# Fitting a minibinder to a bacterial sensor kinase

A phenylalanine near the target's C-terminus sits where a helical, hydrophobic patch meets a stretch of backbone available for hydrogen bonding. The target is a two-component sensor kinase/response regulator hybrid from Zetaproteobacteria, possibly just one domain of it, and the binder has 87 residues. All structures here are modeled, so every effect on binding is a prediction rather than a measurement.

Target: MRGNMSHKSKKLLLVDDDQTVLKLMTEVLTDFGHCVTSVPSARHALNHFTSAGQAFDLLITDICMPGMNGVELIKAVRAHNGTLPIIAISGFSEPEDQNEIAHYDARMLTKPVDFQTLKQTIDAL

Starting binder: QRLERFENYGLLYVPSRDGRERAYPAPYRILESDLDDDEALVEFKIYKENGRAVEGEVPVPKEDVENEGLARLLQEIALELRDELEQ

Structure prediction before any mutation:
């Protein structure tokens, strides 16, 4: 007995260096009923975790990013918050990232991104 | 909104020459194959940046018509259509 409007709105931090992905995924996640803060790099994401008054219910991050990658971001976040739900979006050809992502208690979704699978993953958290 | 018109919707990622990936919005739906119990027909659109779509239909094994499995098959189709998508 669950309609679209029955899910609790979450505060999401979305991290991806691709502006097309950030824009589209922000629109999709907002249509799911969430409040989205989107940032273009792991460094920008970490600034939100060090700022007073910033609290997120979920981190969604791409893994393959220039500079600090998503695995490094997840490690850094876990140093501050061991329980924050994390969804990692990983390239199909990066199997060693699967083990590290699981080690840091993050959920992996592989590219390509299916939005119904993403919605179901978020709703299950 | 846009997702209400399609059974499935996703982002396909196609490698470009500069080592970056280009992301393409791709709605798709599964149509019943009329005579083949082992295959499903998938109707898809892959939207280019200019708003036009590359469209098609492709038979796929029903075992590949799972959530992420179908998106993966469409990813392979997008790779084959790379030159057209990059126009």
């Amino acid at each position: 007995m669950r309609g679209n409007m029955s899910h609790k709105s979450k505060k999401l931090l979305l991290v991806d260096d691709d502006q097309t992905v950030l824009k589209l995924m922000t629109e999709v996640l907002t249509d799911f009923g969430h409040c989205v803060t989107s940032v273009p790099s792991a460094r920008h994401a970490l600034n939100h975790f060090t700022s007073a008054g910033q609290a997120f219910d979920l981190l969604i991050t791409d893994i393959c990013m220039p500079g600090m990658n998503g695995v490094e971001l997840i490690k850094a976040v876990r140093a501050h918050n061991g329980t924050l739900p994390i969804i990692a979006i990983s390239g199909f050809s990066e199997p060693e990232d699967q083990n590290e992502i699981a080690h840091y208690d993050a959920r992996m979704l592989t590219k390509p991104v299916d939005f119904q699978t993403l919605k179901q993953t978020i709703d299950a958290l | 909104q846009r997702l209400e018109r399609f059974e499935n919707y996703g982002l396909l990622y196609v490698p470009s020459r500069d080592g970056r990936e280009r992301a393409y919005p791709a709605p798709y739906r599964i149509l019943e194959s009329d005579l083949d119990d082992d295959e499903a027909l998938v109707e898809f659109k892959i939207y280019k940046e200019n708003g036009r779509a590359v469209e098609g239909e492709v038979p796929v094994p029903k075992e590949d018509v799972e959530n992420e499995g179908l998106a993966r098959l469409l990813q392979e189709i997008a790779l084959e259509l790379r030159d057209e998508l990059e126009q």

That phenylalanine is the target's F115. The binder's first strand makes backbone hydrogen bonds with it and with target V113, while the binder's second helix rests on target P112. Each mutant is built on the working design, the best so far, and compared with it.

## 1. Q75->K

Binder Q75, in the second helix, rests against target P112. One would expect the lysine mutant to bind more weakly than the working design. It has no reliable modeled pose, so its contacts are unknown. A positive charge may suit this nonpolar ring less well than a neutral amide does.

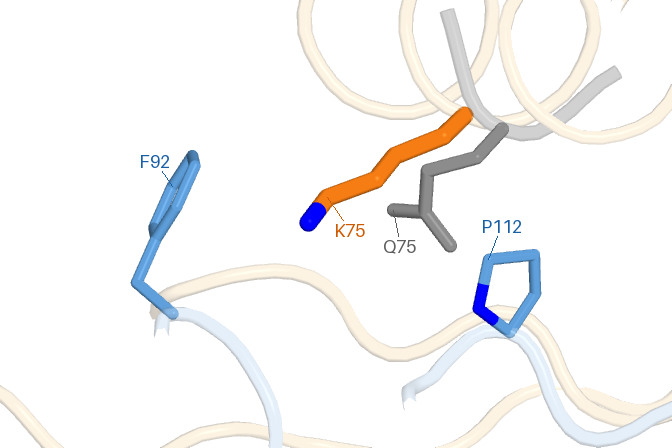
Q75->K near target F92 and P112, with the old side chain gray, the new one orange and target residues blue. These views use one predicted model apiece and draw its polar contacts as dashes; the description keeps to bonds found in a majority of the models.

## 2. R20->V + A23->D

In the binder's second strand, R20 has no lasting target contact and A23 grazes target D18, T20 and V21. In silico, affinity declines, and the pose is uncertain. The new aspartate might repel target D18, though either swap could be responsible.

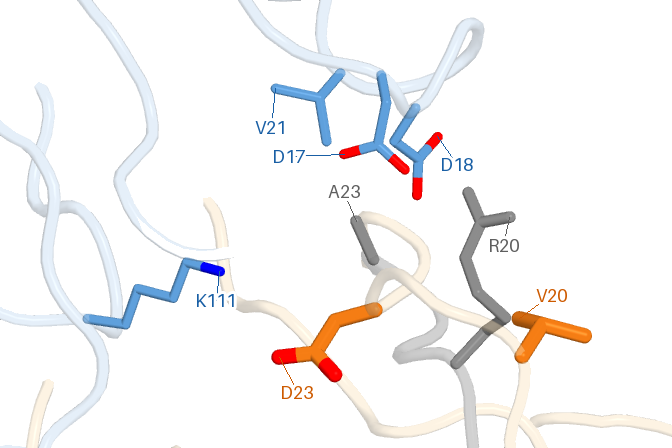
R20->V + A23->D laid onto the earlier pose, near target D17, D18, V21 and K111.

## 3. Y9->V

Binder Y9, in the first strand, packs against target F115 and shares a backbone hydrogen bond with it. Carrying valine, the binder is predicted to bind far better, and this becomes the working design.

V9 keeps both interactions, and binder F6 now packs against target V28, D31 and F115. Valine favors strands, and its smaller size may let the neighboring loop settle onto the target.

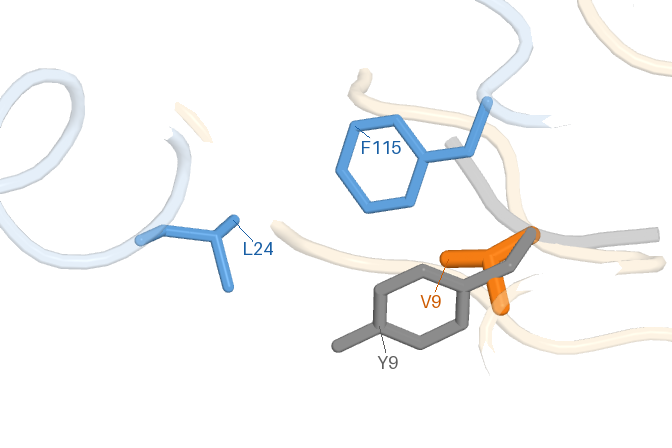
Y9->V beside target L24 and F115.

## 4. L3->F + A23->P

Binder L3, in the N-terminal loop, brushes target L24 and F115, while A23 still only grazes D18, T20 and V21. In silico, the pair should raise affinity, and both swaps are carried forward.

P23 packs against all three of those target residues, whereas F3 finds no steady partner. Binder L11 gains target V21, although binder F6 loses F115 and Y13 loses P112 and V113. Proline's compact ring plausibly fills a shallow gap, but neither swap is tested alone.

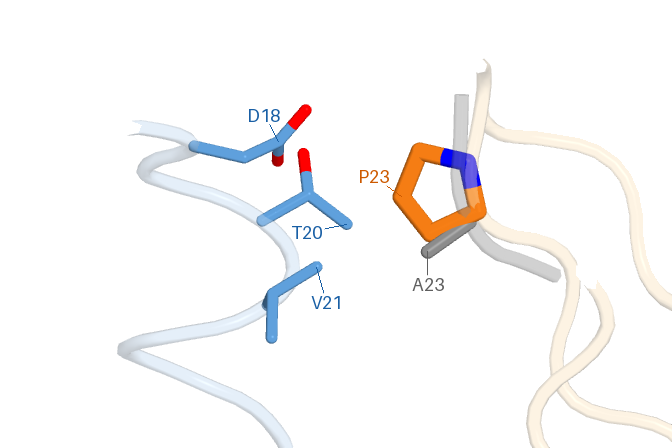
A23->P beside target D18, T20 and V21.

## 5. Q75->T

Binder Q75 still leans on target P112. Threonine makes for a far worse predicted binder, with no dependable pose. It is short and sits poorly in helices. Taken with the lysine result, this suggests that glutamine's combination of reach and neutrality matters.

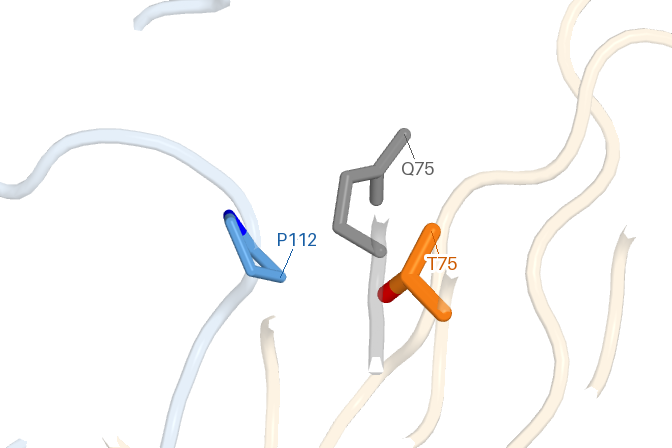
Q75->T beside target P112.

## 6. E21->R + E49->F

Binder E21, in the second strand, forms a salt bridge with target K111, and loop residue E49 lightly touches target T20. The computed effect on binding is strongly negative, and the pose is unresolved. Replacing attraction to K111 with repulsion is a likely cause, though F49 may contribute.

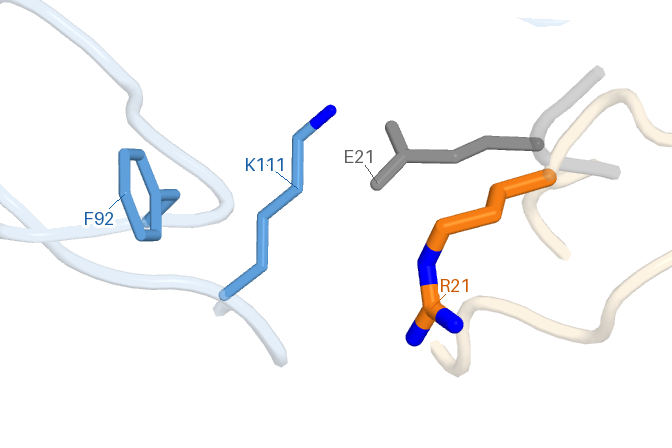
E21->R near target F92 and K111.

## 7. R72->W

Binder R72, in the second helix, packs against target P112. One would expect the tryptophan mutant to bind about as tightly, so the working design keeps arginine. W72 only skims the proline, while binder L70 and A71 gain backbone hydrogen bonds to target D114. The loss and gains may cancel.

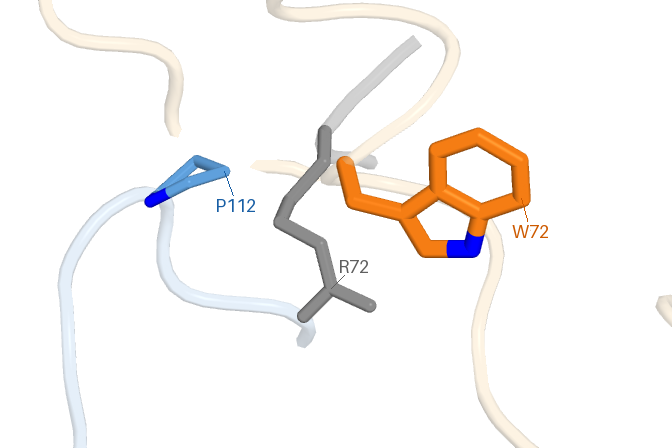
R72->W beside target P112.

## 8. E7->S + L11->Y

Binder E7, in a loop, grazes target Q116 and K119. Binder L11 packs against target V21, L24 and F115 and bonds backbone to backbone with V113. In silico, affinity falls steeply, leaving no trustworthy pose. Tyrosine may be too large and polar for this hydrophobic patch, but the serine's share is unknown.

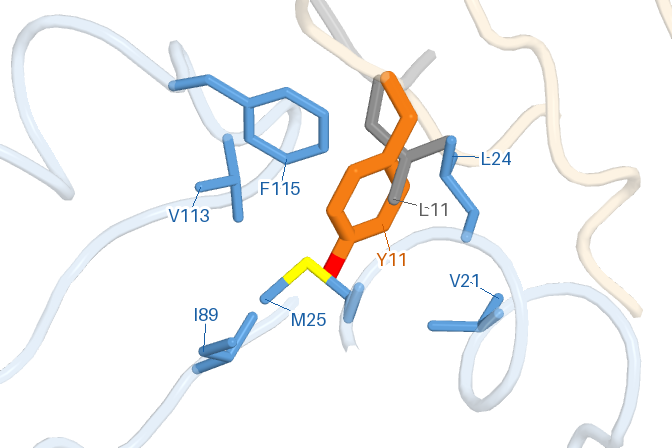
L11->Y among target V21, L24, M25, I89, V113 and F115.

## 9. A71->R

Binder A71, in the second helix, sits against target P112. Carrying arginine, the binder is predicted to bind far worse.

R71 still touches P112, but the binder shifts. Its L12 reaches target P112, its R22 pairs with D17 and its P25 meets T20. Meanwhile, binder E21 loses its salt bridge to K111, and P23 leaves D18 and V21. The long side chain probably cannot fit without displacing the binder.

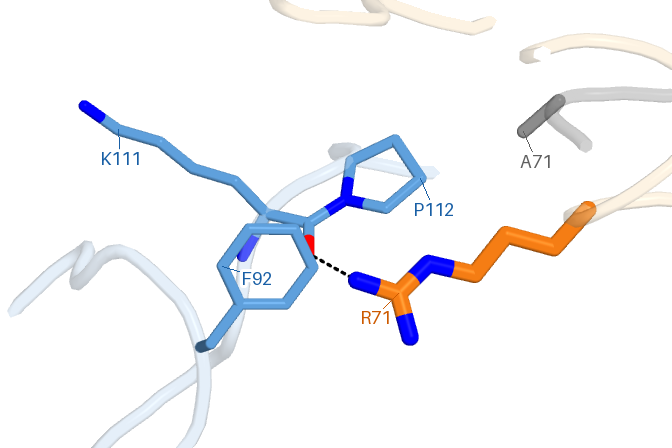
A71->R near target F92, K111 and P112, with the old binder laid onto the new pose.

## 10. G10->W

Binder G10 lies between the two strand residues that bond to the target's backbone, and it brushes target V113 and D114. In silico, tryptophan should lower affinity sharply, and no convincing pose emerges. The closely paired backbones probably leave no room for its rings.

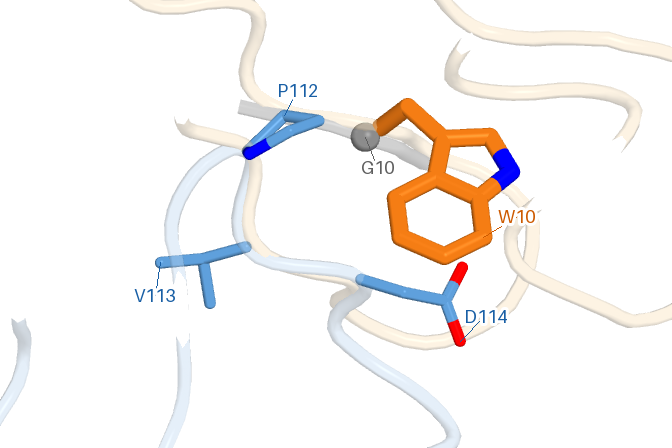
G10->W laid onto the earlier pose, near target P112, V113 and D114.

## 11. F6->Y

Binder F6, in the N-terminal loop, packs against target V28, D31 and F32. Tyrosine makes for a better predicted binder and joins the working design.

Y6 packs against target E27, V28 and D31 and hydrogen-bonds to E27. Binder F3 now reaches target L24, and the backbone of binder L70 bonds to D114 as binder Y28 loses its bond there. A ring tipped with a hydroxyl seems well matched to this border between hydrophobic and acidic surface.

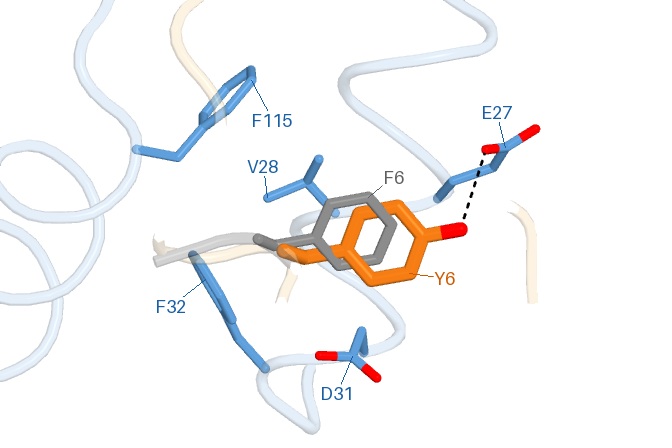
F6->Y among target E27, V28, D31, F32 and F115.

## 12. F3->W + L11->A

Binder F3 touches target L24. Binder L11 covers target V21, L24, M25 and F115 and keeps its backbone bond to V113. The predicted effect is strongly negative, with no reliable pose. Alanine would leave much of that patch uncovered, although W3 could also interfere.

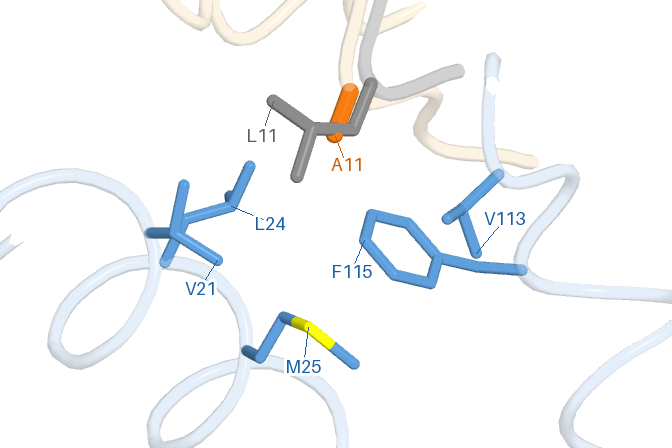
L11->A among target V21, L24, M25, V113 and F115.

## 13. E4->R + A71->R

Binder E4 grazes target R2. Binder A71 now packs against target P112 and D114, with a backbone hydrogen bond to the latter. One would expect this mutant to bind far more weakly.

The binder shifts, with R71 packing against target F92 and P112 and bonding to T110, while R4 has no steady contact. Binder R5 and Y6 form polar links to target D31, but binder R2 and Y6 lose their salt bridge and packing, respectively, with E27, and F3 leaves L24. Since A71->R alone also moved the binder, it is the likelier cause.

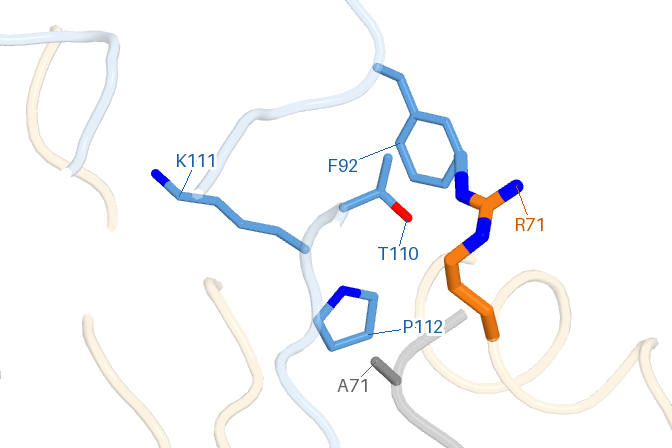
A71->R near target F92, T110, K111 and P112, with the old binder laid onto the new pose.

## 14. L12->V + Y13->W

In the first strand, binder L12 skims target P112, and Y13 packs against target V21 and K111. In silico, affinity drops heavily and the pose is uncertain. Tryptophan may crowd the site or valine may alter the binder's own packing; the two cannot be separated.

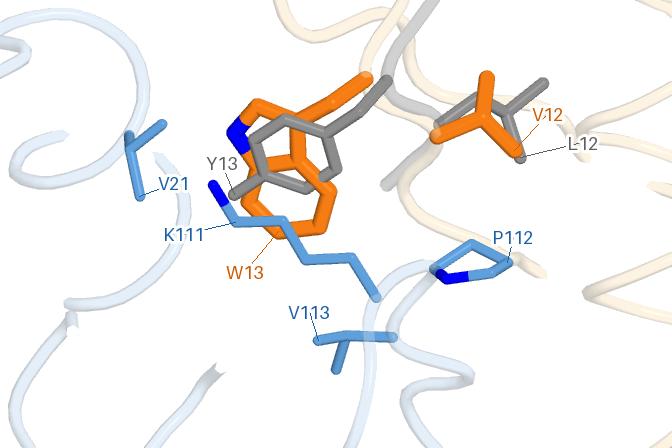
L12->V + Y13->W near target V21, K111, P112 and V113.

## 15. Q1->I

Binder Q1 hydrogen-bonds to target D31. Carrying isoleucine, the binder is predicted to bind far worse, without a dependable pose. The new side chain cannot hydrogen-bond, though one terminal contact hardly explains so large a drop.

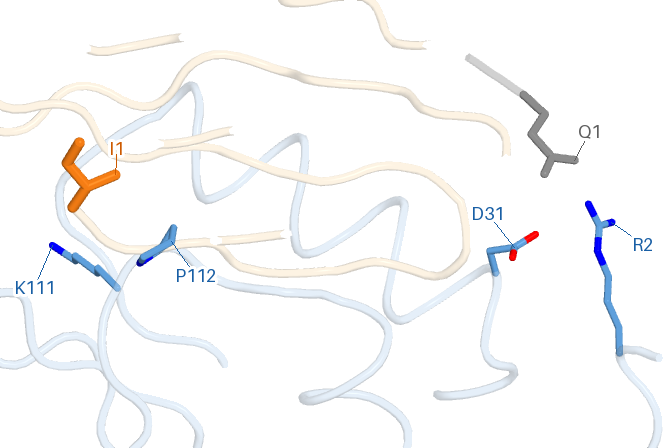
Q1->I laid onto the earlier pose, with target R2, D31, K111 and P112.

## 16. E7->F + Y28->I

Binder E7 now packs against target F32 and Q116 and shares a backbone hydrogen bond with Q116. Binder Y28, in the second strand, grazes target D114 and Q116. In silico, the pair should lower affinity greatly, and the pose is unresolved. Both swaps remove polar groups near polar target residues, which may be the cost.

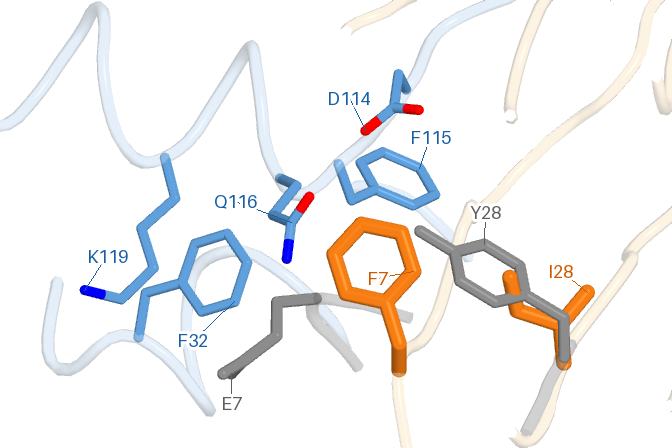
E7->F + Y28->I laid onto the earlier pose, near target F32, D114, F115, Q116 and K119.

## The final design

The best design is mutant 11, carrying L3->F + F6->Y + Y9->V + A23->P. It is predicted to bind far better than the start, and its interface is modeled with confidence.

Final binder: QRFERYENVGLLYVPSRDGRERPYPAPYRILESDLDDDEALVEFKIYKENGRAVEGEVPVPKEDVENEGLARLLQEIALELRDELEQ

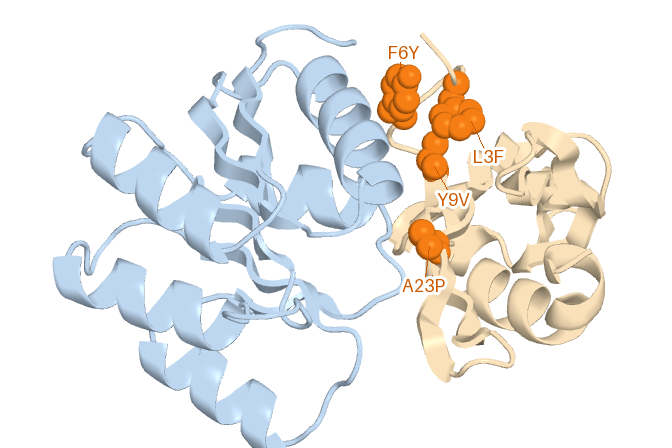
The final complex, with the target pale blue, the binder pale orange and the changed side chains as orange spheres.

## What this target wants

The predictions favor a binder strand that hydrogen-bonds to the backbone of target V113 and F115, with compact valine at binder position 9, glycine at 10 and leucine at 11 covering target V21, L24, M25 and F115. Binder F3 and P23, which arrived together, extend the packing over target L24 and the surface from D18 to V21.

Around that center, the models favor complementary polar groups: binder Y6 and R2 for target E27, Q1 for D31, and E21 for K111. Against target P112, they prefer small alanine at binder position 71 and glutamine at 75, while 72 tolerates arginine or tryptophan.

They argue against bulk at binder positions 10 and 71 and against isoleucine at 1. Less certainly, because those swaps came in pairs, they also discourage resizing L11, enlarging Y13, or placing like charges opposite target K111 and D18.